# Fitting an antibody to an archaeal UPF0145 protein

The surface this antibody covers combines beta strands, the end of a helix and a little loop. It belongs to the archaeal UPF0145 protein AYL29_005720, and it offers exposed backbone alongside charged and hydrophobic side chains.

Target sequence: MRNVIAVTSPGIPGYRVVEVLGIVTGSSVRTRGMGGRLMAGVEAMLGGRGEAYLMELEKARDEALRELLDKTARMGGNAVISVDFETTQILEGFVVVTVYGTAVKAVPE

Starting antibody Fv: VH: QVQLVQSGAEVKKPGASVKVSCKASGYTLTHYPMHWVRQAPGQGLEWMGYIQSDHGVIKYNEKFRGKATMTSDTSASTAYMELSSLRSDDTAVYYCARLTSDGLALLYWGQGTTVTVSS VL: DIVMTQSPSTLSASVGDRVTITCKASQDIYTYLAWYQQKPGKAPKLLISDASSLQSGVPSRFSGSGSGTEFTLTISSLQPDDFATYFCQQLYTSPYTFGQGTKLEIK

Folding the sequences together gives this model.
């Protein structure tokens, strides 16, 4: 079973893009803990140093990335190039992590 | 349960056009490209192209560029293929098909739509 | 375009026979190959993906092998239900071409 790989670069050294499948995105929505009551208990347990917020952001990035990779596979791709992440507040207390890139099929040169 | 249901058989005269529909159920249309494959009477299978509904990316087999136009309606979960300037050699069964979840083969197929072009 | 050439074009065999159908690609397609079975008046049915991965619900008498430019579909013990036309397809790069087909007939 093939794993889809994602890179931030516009290409993959040693590989040739044989088909461009289009833009692909992944997202994860989190309750922002900066002033959010939902994060207060977790922050207290971690000593109030913002570690809980960092853990949630990492989980959100992982979720968004997995969605990106799954979508790419369903399109017939094996790689995503020019990947970038964006973290956006859409409402007070809500944070969206979005990842996007170009889904491709790439093969060794 | 994934299902692809195509529109009924069509009989057309040369020079006309036809629009074949493929209604998808059991999955979200924008999550997979829809492929189109044709089969002339007594012949093999020919890949015609695919359409990705969520970004409008369309890939045509060059043989069918200008002959086929692929579109979709995501609110109706339906993909379409229009054939223009029909000729007798456009007579075929036309299938829509969807990939496996890992994108490595065509797993789900519509029942086929027979298009007959005769004078 | 990648040309997929199947051999033989027609194969006559008896129930119980072991049969082999070959598909040749005009260039390296790695393992991006699928096999389909088609009966008259029916849509193709997926048998094998990725050269050798048996699709769920397909009998284990079907197997696929090969990589690069040569691929085989094998039916270890032919059953009456297996008389059909078989197609390979490359999914390496568009256009995703099919082989011309192999008709498997009762002897």
């Amino acid at each position: 079973m093939r794993n889809v790989i994602a890179v931030t670069s516009p290409g993959i050294p040693g590989y040739r893009v044989v088909e461009v499948l289009g833009i692909v995105t992944g997202s994860s929505v989190r309750t922002r803990g900066m002033g959010g009551r939902l994060m207060a208990g977790v922050e207290a347990m971690l000593g109030g140093r913002g570690e809980a917020y960092l853990m949630e952001l990492e989980k959100a990035r992982d979720e968004a990335l997995r969605e990106l990779l799954d979508k790419t596979a369903r399109m017939g791709g094996n790689a995503v190039i020019s990947v970038d992440f964006e973290t956006t507040q859409i409402l007070e207390g809500f944070v969206v992590v979005t990842v996007y890139g170009t889904a491709v099929k790439a093969v060794p040169e | 349960q994934v299902q692809l249901v195509q529109s009924g058989a069509e009989v057309k005269k040369p020079g006309a056009s036809v629009k074949v529909s493929c209604k998808a159920s059991g999955y979200t249309l924008t999550h997979y490209p829809m492929h189109w494959v044709r089969q002339a009477p007594g012949q093999g299978l020919e890949w015609m192209g695919y359409i990705q509904s969520d970004h409008g990316v369309i890939k045509y087999n060059e043989k069918f560029r200008g002959k086929a136009t692929m579109t979709s309606d995501t609110s109706a979960s339906t993909a379409y293929m229009e054939l223009s300037s029909l000729r007798s050699d456009d007579t075929a069964v036309y299938y829509c098909a969807r990939l496996t979840s890992d994108g490595l083969a065509l797993l789900y197929w519509g029942q086929g739509t027979t298009v007959t072009v005769s004078s | 375009d990648i040309v997929m050439t199947q051999s033989p074009s027609t194969l006559s065999a008896s129930v119980g026979d072991r049969v082999t159908i070959t598909c040749k690609a005009s260039q390296d397609i790695y393992t991006y190959l699928a096999w389909y079975q088609q009966k008259p008046g029916k849509a193709p049915k997926l048998l094998i993906s990725d050269a050798s991965s048996l699709q769920s619900g397909v009998p284990s008498r079907f197997s696929g092998s090969g990589s690069g430019t040569e691929f085989t579909l094998t039916i270890s013990s032919l059953q009456p239900d297996d008389f059909a036309t078989y197609f390979c397809q490359q999914l390496y790069t568009s256009p995703y071409t099919f082989g011309q087909g192999t008709k498997l007939e009762i002897k």

Nothing here is measured in a lab: the structures are computed, and each effect is judged by how a structure prediction model scores the interface.

Antibody residues are marked heavy or light and numbered sequentially along each chain, not by an antibody scheme. Each candidate makes replacements in the parent sequence, the best design so far. At the start, the heavy chain's binding loops (CDRs) meet the target helix at A73 to M75 and a strand at E19 to I23. The light chain reaches target R2, V18, E19, K105, V107 and P108.

## Heavy S101D

What does a negative charge do in CDR-H3?

Prediction: Heavy S101D leaves computed binding about the same. Serine and aspartate both only graze target A73 and R74, and no salt bridge forms with the arginine. The parent sequence stays.

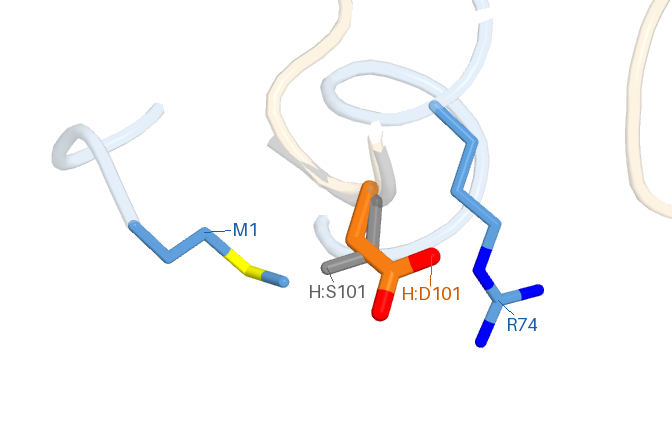
Heavy S101D beside target M1 and R74, with the old side chain gray, the new one orange and the target blue. In every panel, a dashed line is a polar contact in that particular model; the description keeps to bonds found in a majority of the models.

## Heavy L99H + heavy S101E

How do histidine and glutamate fare in that loop?

Prediction: Computed binding goes down sharply. In the parent sequence, heavy L99 brushes target R74, M75 and G76, and heavy S101 is similarly peripheral. The candidate cannot be placed reliably, and those faint contacts do not explain so large a drop.

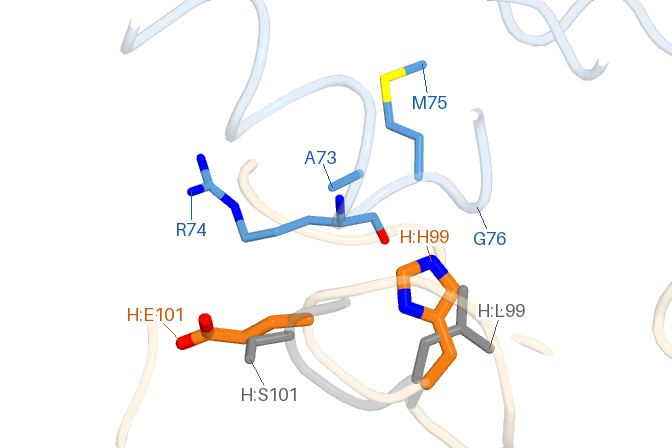
Heavy L99H + heavy S101E, overlaid on the parent pose, with target A73, R74, M75 and G76.

## Heavy H55L + light L91D

What if CDR-H2 gains a leucine while CDR-L3 trades one for aspartate?

Prediction: This pair is far inferior by the score, and its pose is uncertain. Leucine's side chain cannot reproduce the hydrogen bond from heavy H55 to the target I23 backbone. Light L91 bonds to target K105 through its own backbone, which a new charge might unsettle. Either replacement could be responsible.

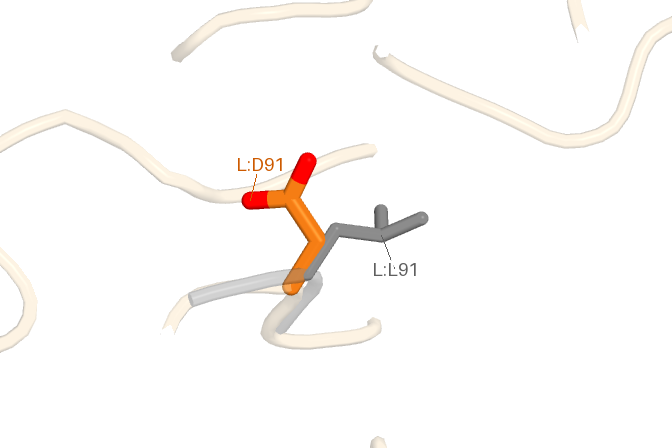
Light L91D, overlaid on the parent pose, with no target residue near enough to draw.

## Heavy H31Y + heavy G103L

What happens with larger side chains facing the helix?

Prediction: Together they are expected to hurt badly. Both original residues hydrogen-bond through their backbone, heavy H31 to target R74 and heavy G103 to target A73. Extra bulk may prevent that close approach, though there is no dependable pose to show it.

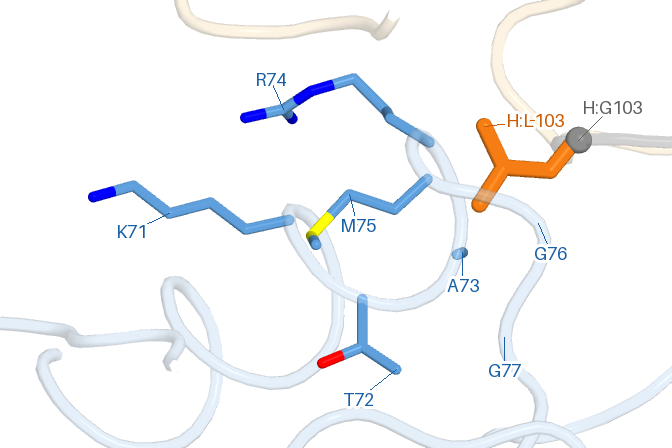
Heavy G103L, overlaid on the parent pose, with target K71 through G77.

## Heavy S101L

Does leucine suit heavy position 101?

Prediction: Computed binding goes down with heavy S101L, and the antibody's placement becomes unclear. The serine makes little contact with the target. Since aspartate is tolerated here, the position may prefer a small polar residue.

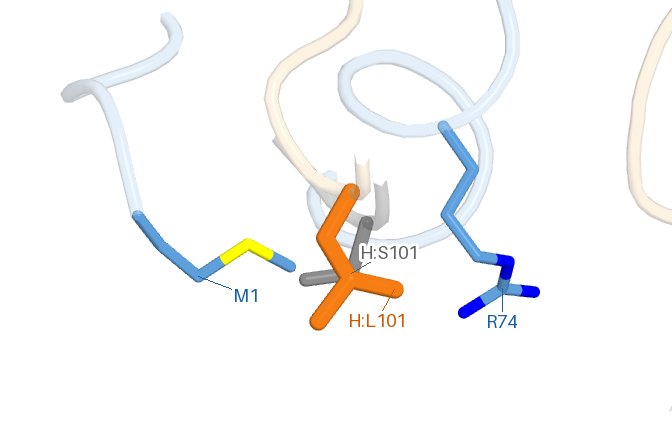
Heavy S101L near target M1 and R74.

## Heavy G103L

What does replacing the CDR-H3 glycine do by itself?

Prediction: Heavy G103L alone is far inferior by the score, enough to account for its earlier result with heavy H31Y. Glycine bonds backbone to backbone with target A73, whereas leucine yields no trustworthy pose. A side chain probably crowds the helix end or disfavors the loop shape that this bond requires.

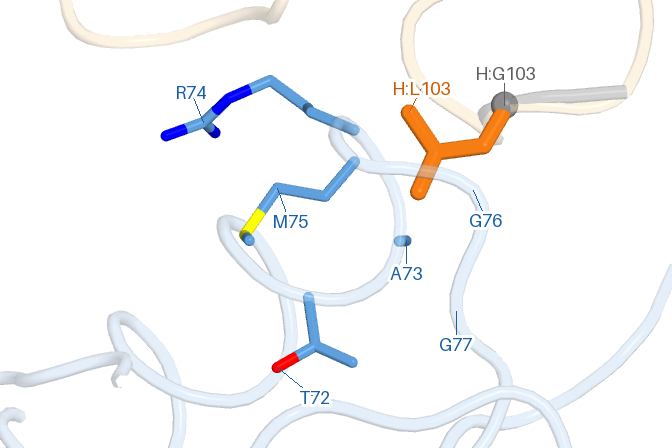
Heavy G103L, overlaid on the parent pose, with target T72 through G77.

## Heavy H55N + heavy S101T

How do two polar-for-polar replacements compare with the parent sequence?

Prediction: The combination is expected to hurt. Asparagine could in principle inherit the bond from heavy H55 to the target I23 backbone, while threonine adds a branch near the helix. With the modelled pose unreliable, neither can be singled out.

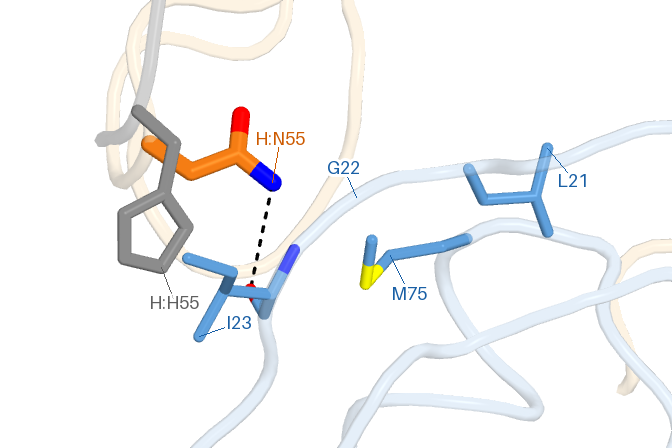
Heavy H55N with target L21, G22, I23 and M75.

## Heavy H31E + heavy Y50S

What comes of an acid in CDR-H1 and a smaller residue in CDR-H2?

Prediction: Computed binding goes up greatly, and this candidate becomes the parent sequence. The contacts do not explain the gain. Heavy E31 only skims target R74, where histidine made a backbone hydrogen bond. Heavy S50 gives up tyrosine's bond to target E19, and light T93 loses its bond to the target V18 backbone. Glutamate may complement the nearby arginine's charge, or serine may relieve crowding, but neither is tested alone.

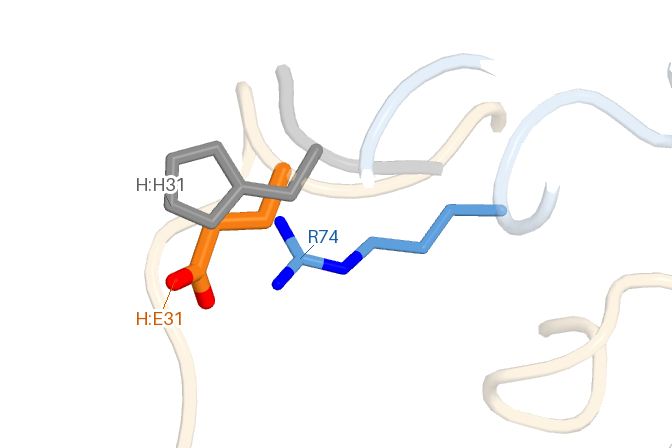
Heavy H31E next to target R74.

## Heavy G103A + light L91R

Is there room for alanine in CDR-H3 and arginine in CDR-L3?

Prediction: The pair is far inferior to the new parent sequence by the score, with no settled pose. Even a methyl group may disturb heavy G103's backbone bond to target A73. Arginine, meanwhile, puts positive charge on a residue whose backbone meets target K105, also positive.

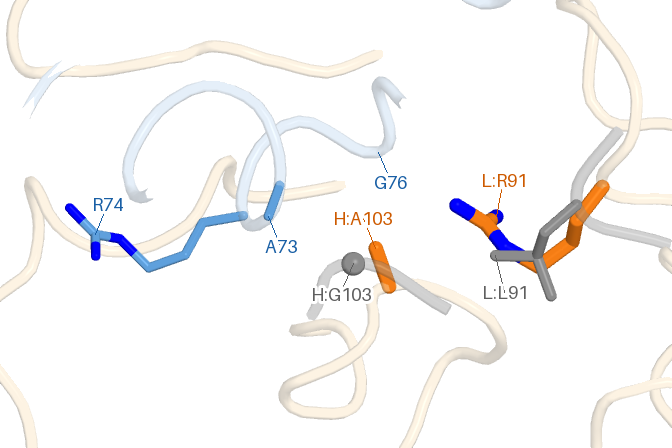
Heavy G103A + light L91R, with target A73, R74 and G76.

## Light S53N + light L91T

What about asparagine in CDR-L2 with threonine in CDR-L3?

Prediction: Computed binding falls steeply, and the complex cannot be modelled with confidence. Light S53 has no consistent target contact, so suspicion falls on light L91, whose side chain may position its backbone for target K105. Each replacement of that leucine accompanies a large loss, though always with a second change.

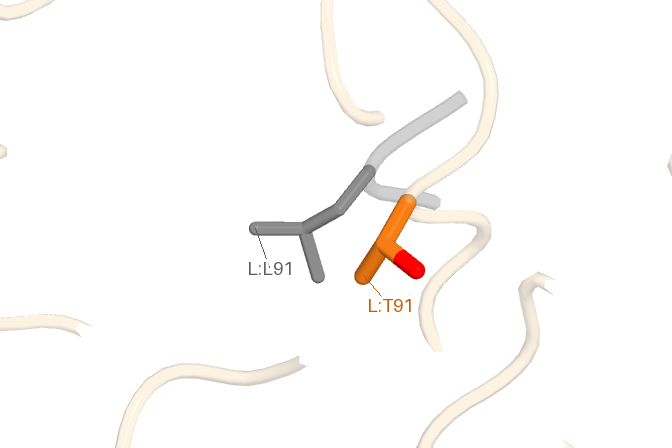
Light L91T, with no target residue close enough to show.

## Heavy Y32P

Can proline stand in for a CDR-H1 tyrosine?

Prediction: Heavy Y32P is inferior by the score. Proline still rests against target R74, and heavy T30 gains contact with target K71, so the contacts give no clear cause. The broad aromatic ring may cover arginine better, or proline may strain the loop.

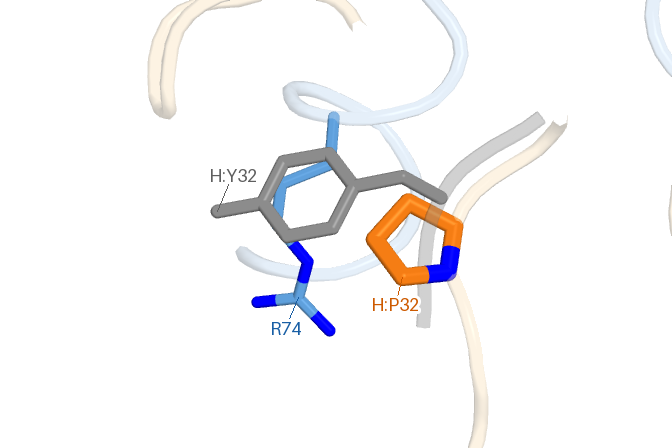
Heavy Y32P beside target R74.

## Heavy E31P + heavy L99Y

How does the helix receive a proline and a tyrosine?

Prediction: These replacements are expected to hurt considerably. Yet faint contacts become closer ones: heavy P31 lies against target K71 and R74, and heavy Y99 against target M75 and G76. Lost negative charge or distorted loops might outweigh the added packing.

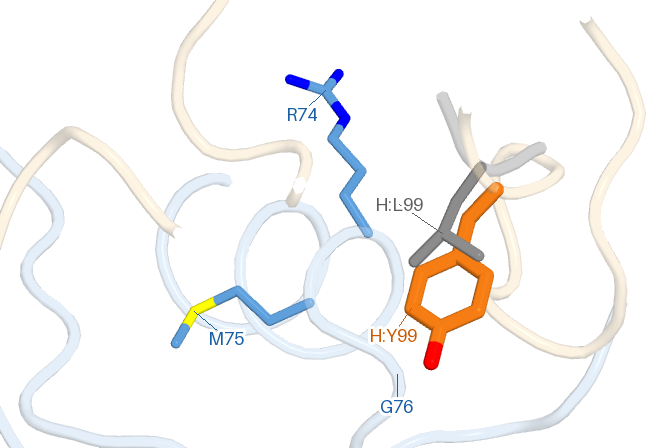
Heavy L99Y with target R74, M75 and G76.

## Light Y30F

Does the hydroxyl of this CDR-L1 tyrosine matter?

Prediction: Light Y30F is roughly level by the score and is not carried forward. The hydrogen bond to the target P108 backbone disappears, but phenylalanine covers target V107 and P108, and heavy Q52 settles against target M75. The hydroxyl appears dispensable when the ring remains.

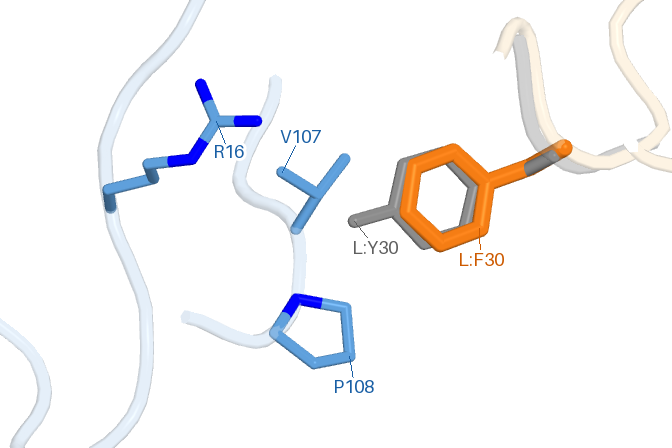
Light Y30F with target R16, V107 and P108.

## Light Y32T

What if the nearby CDR-L1 tyrosine shrinks to threonine?

Prediction: With light Y32T, computed binding goes down. Tyrosine leans on target R2 and K105 and hydrogen-bonds to target N78. Threonine, apparently too short, keeps none of this, and a new bond from light Y96 to target K105 does not make up the difference.

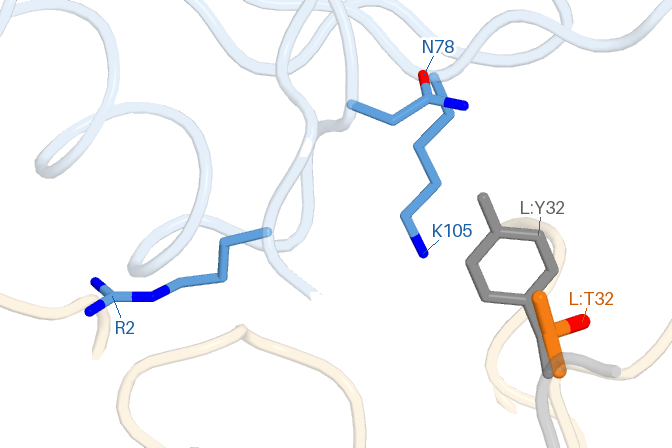
Light Y32T with target R2, N78 and K105.

## Light Y92V

What if a CDR-L3 tyrosine shrinks to valine?

Prediction: Light Y92V is expected to help, and it joins the parent sequence. Valine loses the ring's packing against target V18 and V107 but keeps the backbone bond to target K105. Next door, light T93 regains its bond to the target V18 backbone, suggesting that the smaller residue lets the loop sit better against the strand.

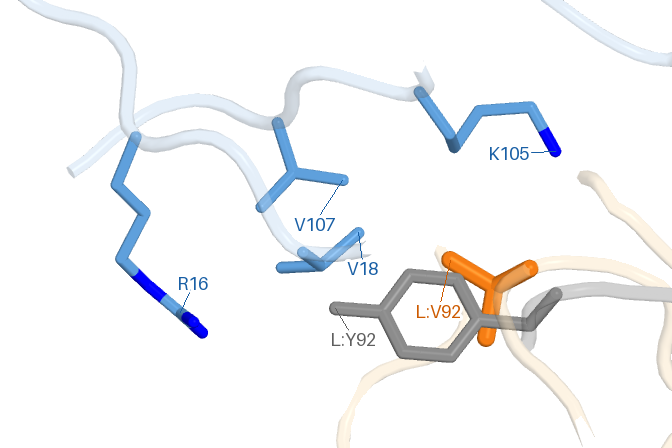
Light Y92V with target R16, V18, K105 and V107.

## Heavy Q52M + light Y32D

What follows from methionine in CDR-H2 and aspartate in CDR-L1?

Prediction: Computed binding drops a long way. Heavy M52 presses on target M75, which glutamine only grazed, and light D32 forms a salt bridge with target K105. However, the tyrosine's packing and its bonds to target R2 and N78 are gone, as is light V92's backbone bond to target K105. Given light Y32T, losing the ring plausibly contributes.

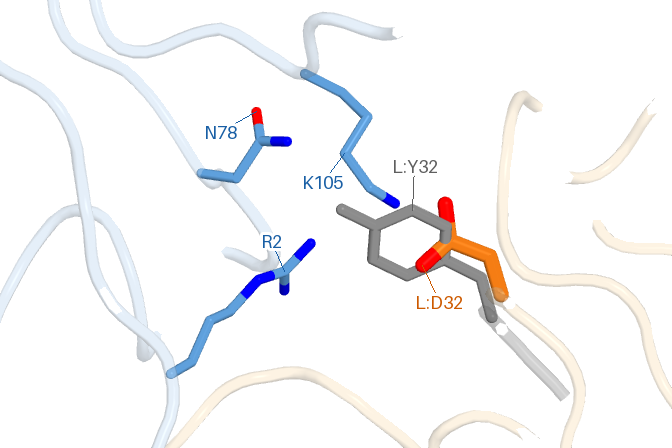
Light Y32D with target R2, N78 and K105.

## Heavy Q52N + heavy H55N

How does a pair of asparagines perform in CDR-H2?

Prediction: This candidate is superior by the score and becomes the parent sequence. Heavy N55 hydrogen-bonds to the backbone of target L21 and I23, where histidine reached only I23. Heavy N52, like glutamine, hardly meets target M75, but heavy L99 now packs there.

An amide can both donate and accept hydrogen bonds, which suits an exposed strand edge. Heavy H55N was inferior alongside heavy S101T in the starting design, however, so any benefit seems to depend on the accompanying residues.

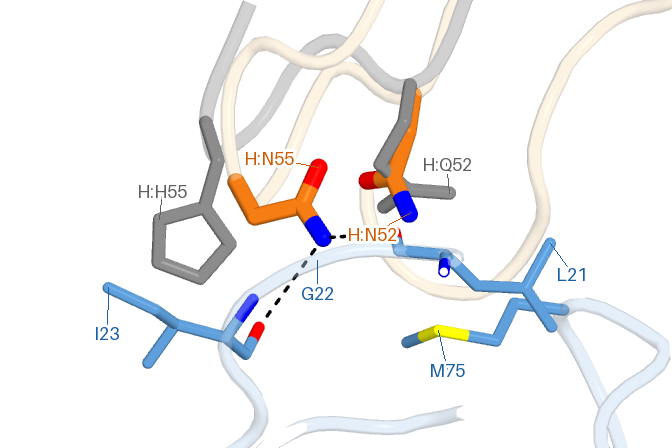
Heavy Q52N + heavy H55N with target L21, G22, I23 and M75.

## Heavy K59N

What does asparagine do in place of a CDR-H2 lysine?

Prediction: Computed binding is essentially unchanged by heavy K59N, so the parent sequence stays. Lysine lies across target E19 and L21, forms a salt bridge with E19 and bonds to the target V20 backbone. Asparagine offers just a hydrogen bond to target E19. The contacts leave unexplained why the trade costs so little.

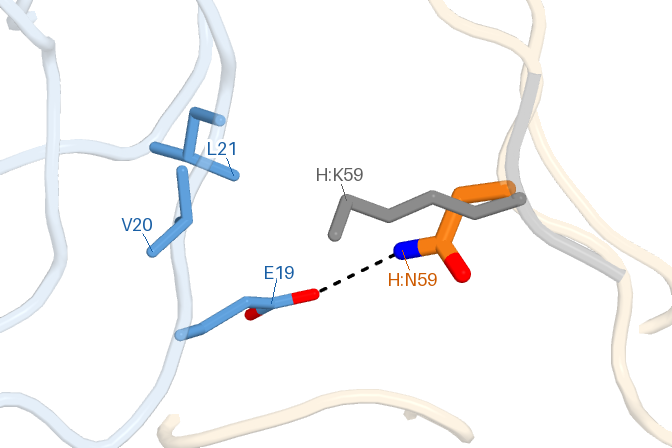
Heavy K59N with target E19, V20 and L21.

## The resulting design

The best design carries heavy H31E + Y50S + Q52N + H55N and light Y92V. It is far superior to the start by the score, and its interface is predicted with confidence.

Final sequence: VH: QVQLVQSGAEVKKPGASVKVSCKASGYTLTEYPMHWVRQAPGQGLEWMGSINSDNGVIKYNEKFRGKATMTSDTSASTAYMELSSLRSDDTAVYYCARLTSDGLALLYWGQGTTVTVSS VL: DIVMTQSPSTLSASVGDRVTITCKASQDIYTYLAWYQQKPGKAPKLLISDASSLQSGVPSRFSGSGSGTEFTLTISSLQPDDFATYFCQQLVTSPYTFGQGTKLEIK

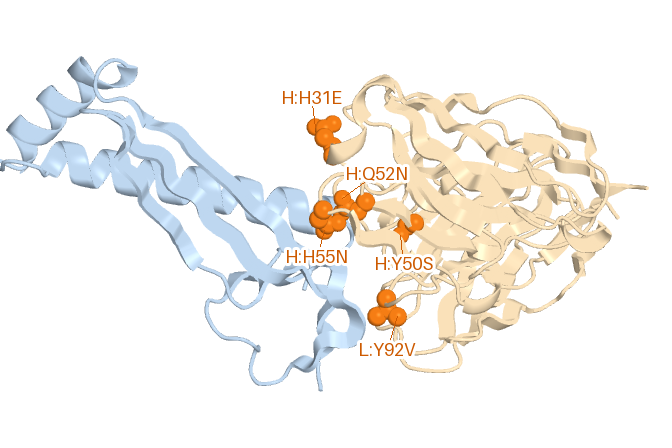
The whole final complex, with the target pale blue, the binder pale orange and side chains that differ from the start as orange spheres.

## What this target wants from a binder

The predictions favor loops that fit closely enough for backbone hydrogen bonds. At the helix, that means glycine at heavy 103 against target A73, tyrosine at heavy 32 over target R74, and the nonpolar heavy P33 and L99 on target M75. Heavy E31 is favored together with a small serine at heavy 50. Heavy 101 accepts serine or aspartate.

Along the strand, the predictions favor compact polar partners: heavy N55, paired with heavy N52, reads the backbone of target L21 and I23. Target E19 takes hydrogen bonds from light S94 and Y96 and accepts either lysine or asparagine at heavy 59.

On the light chain, the preferred set is an aromatic ring at 30 over target V107 and P108, tyrosine at 32 by target N78 and K105, and leucine and valine at 91 and 92. The light L91 backbone holds target K105, while light T93 reaches the target V18 backbone.

The predictions argue against leucine at heavy 101 or 103, proline at heavy 32 and short side chains at light 32. On the weaker evidence of paired replacements, they also discourage alanine at heavy 103 and changing light L91 or heavy L99. Extra packing or a new salt bridge is no guarantee of better computed binding.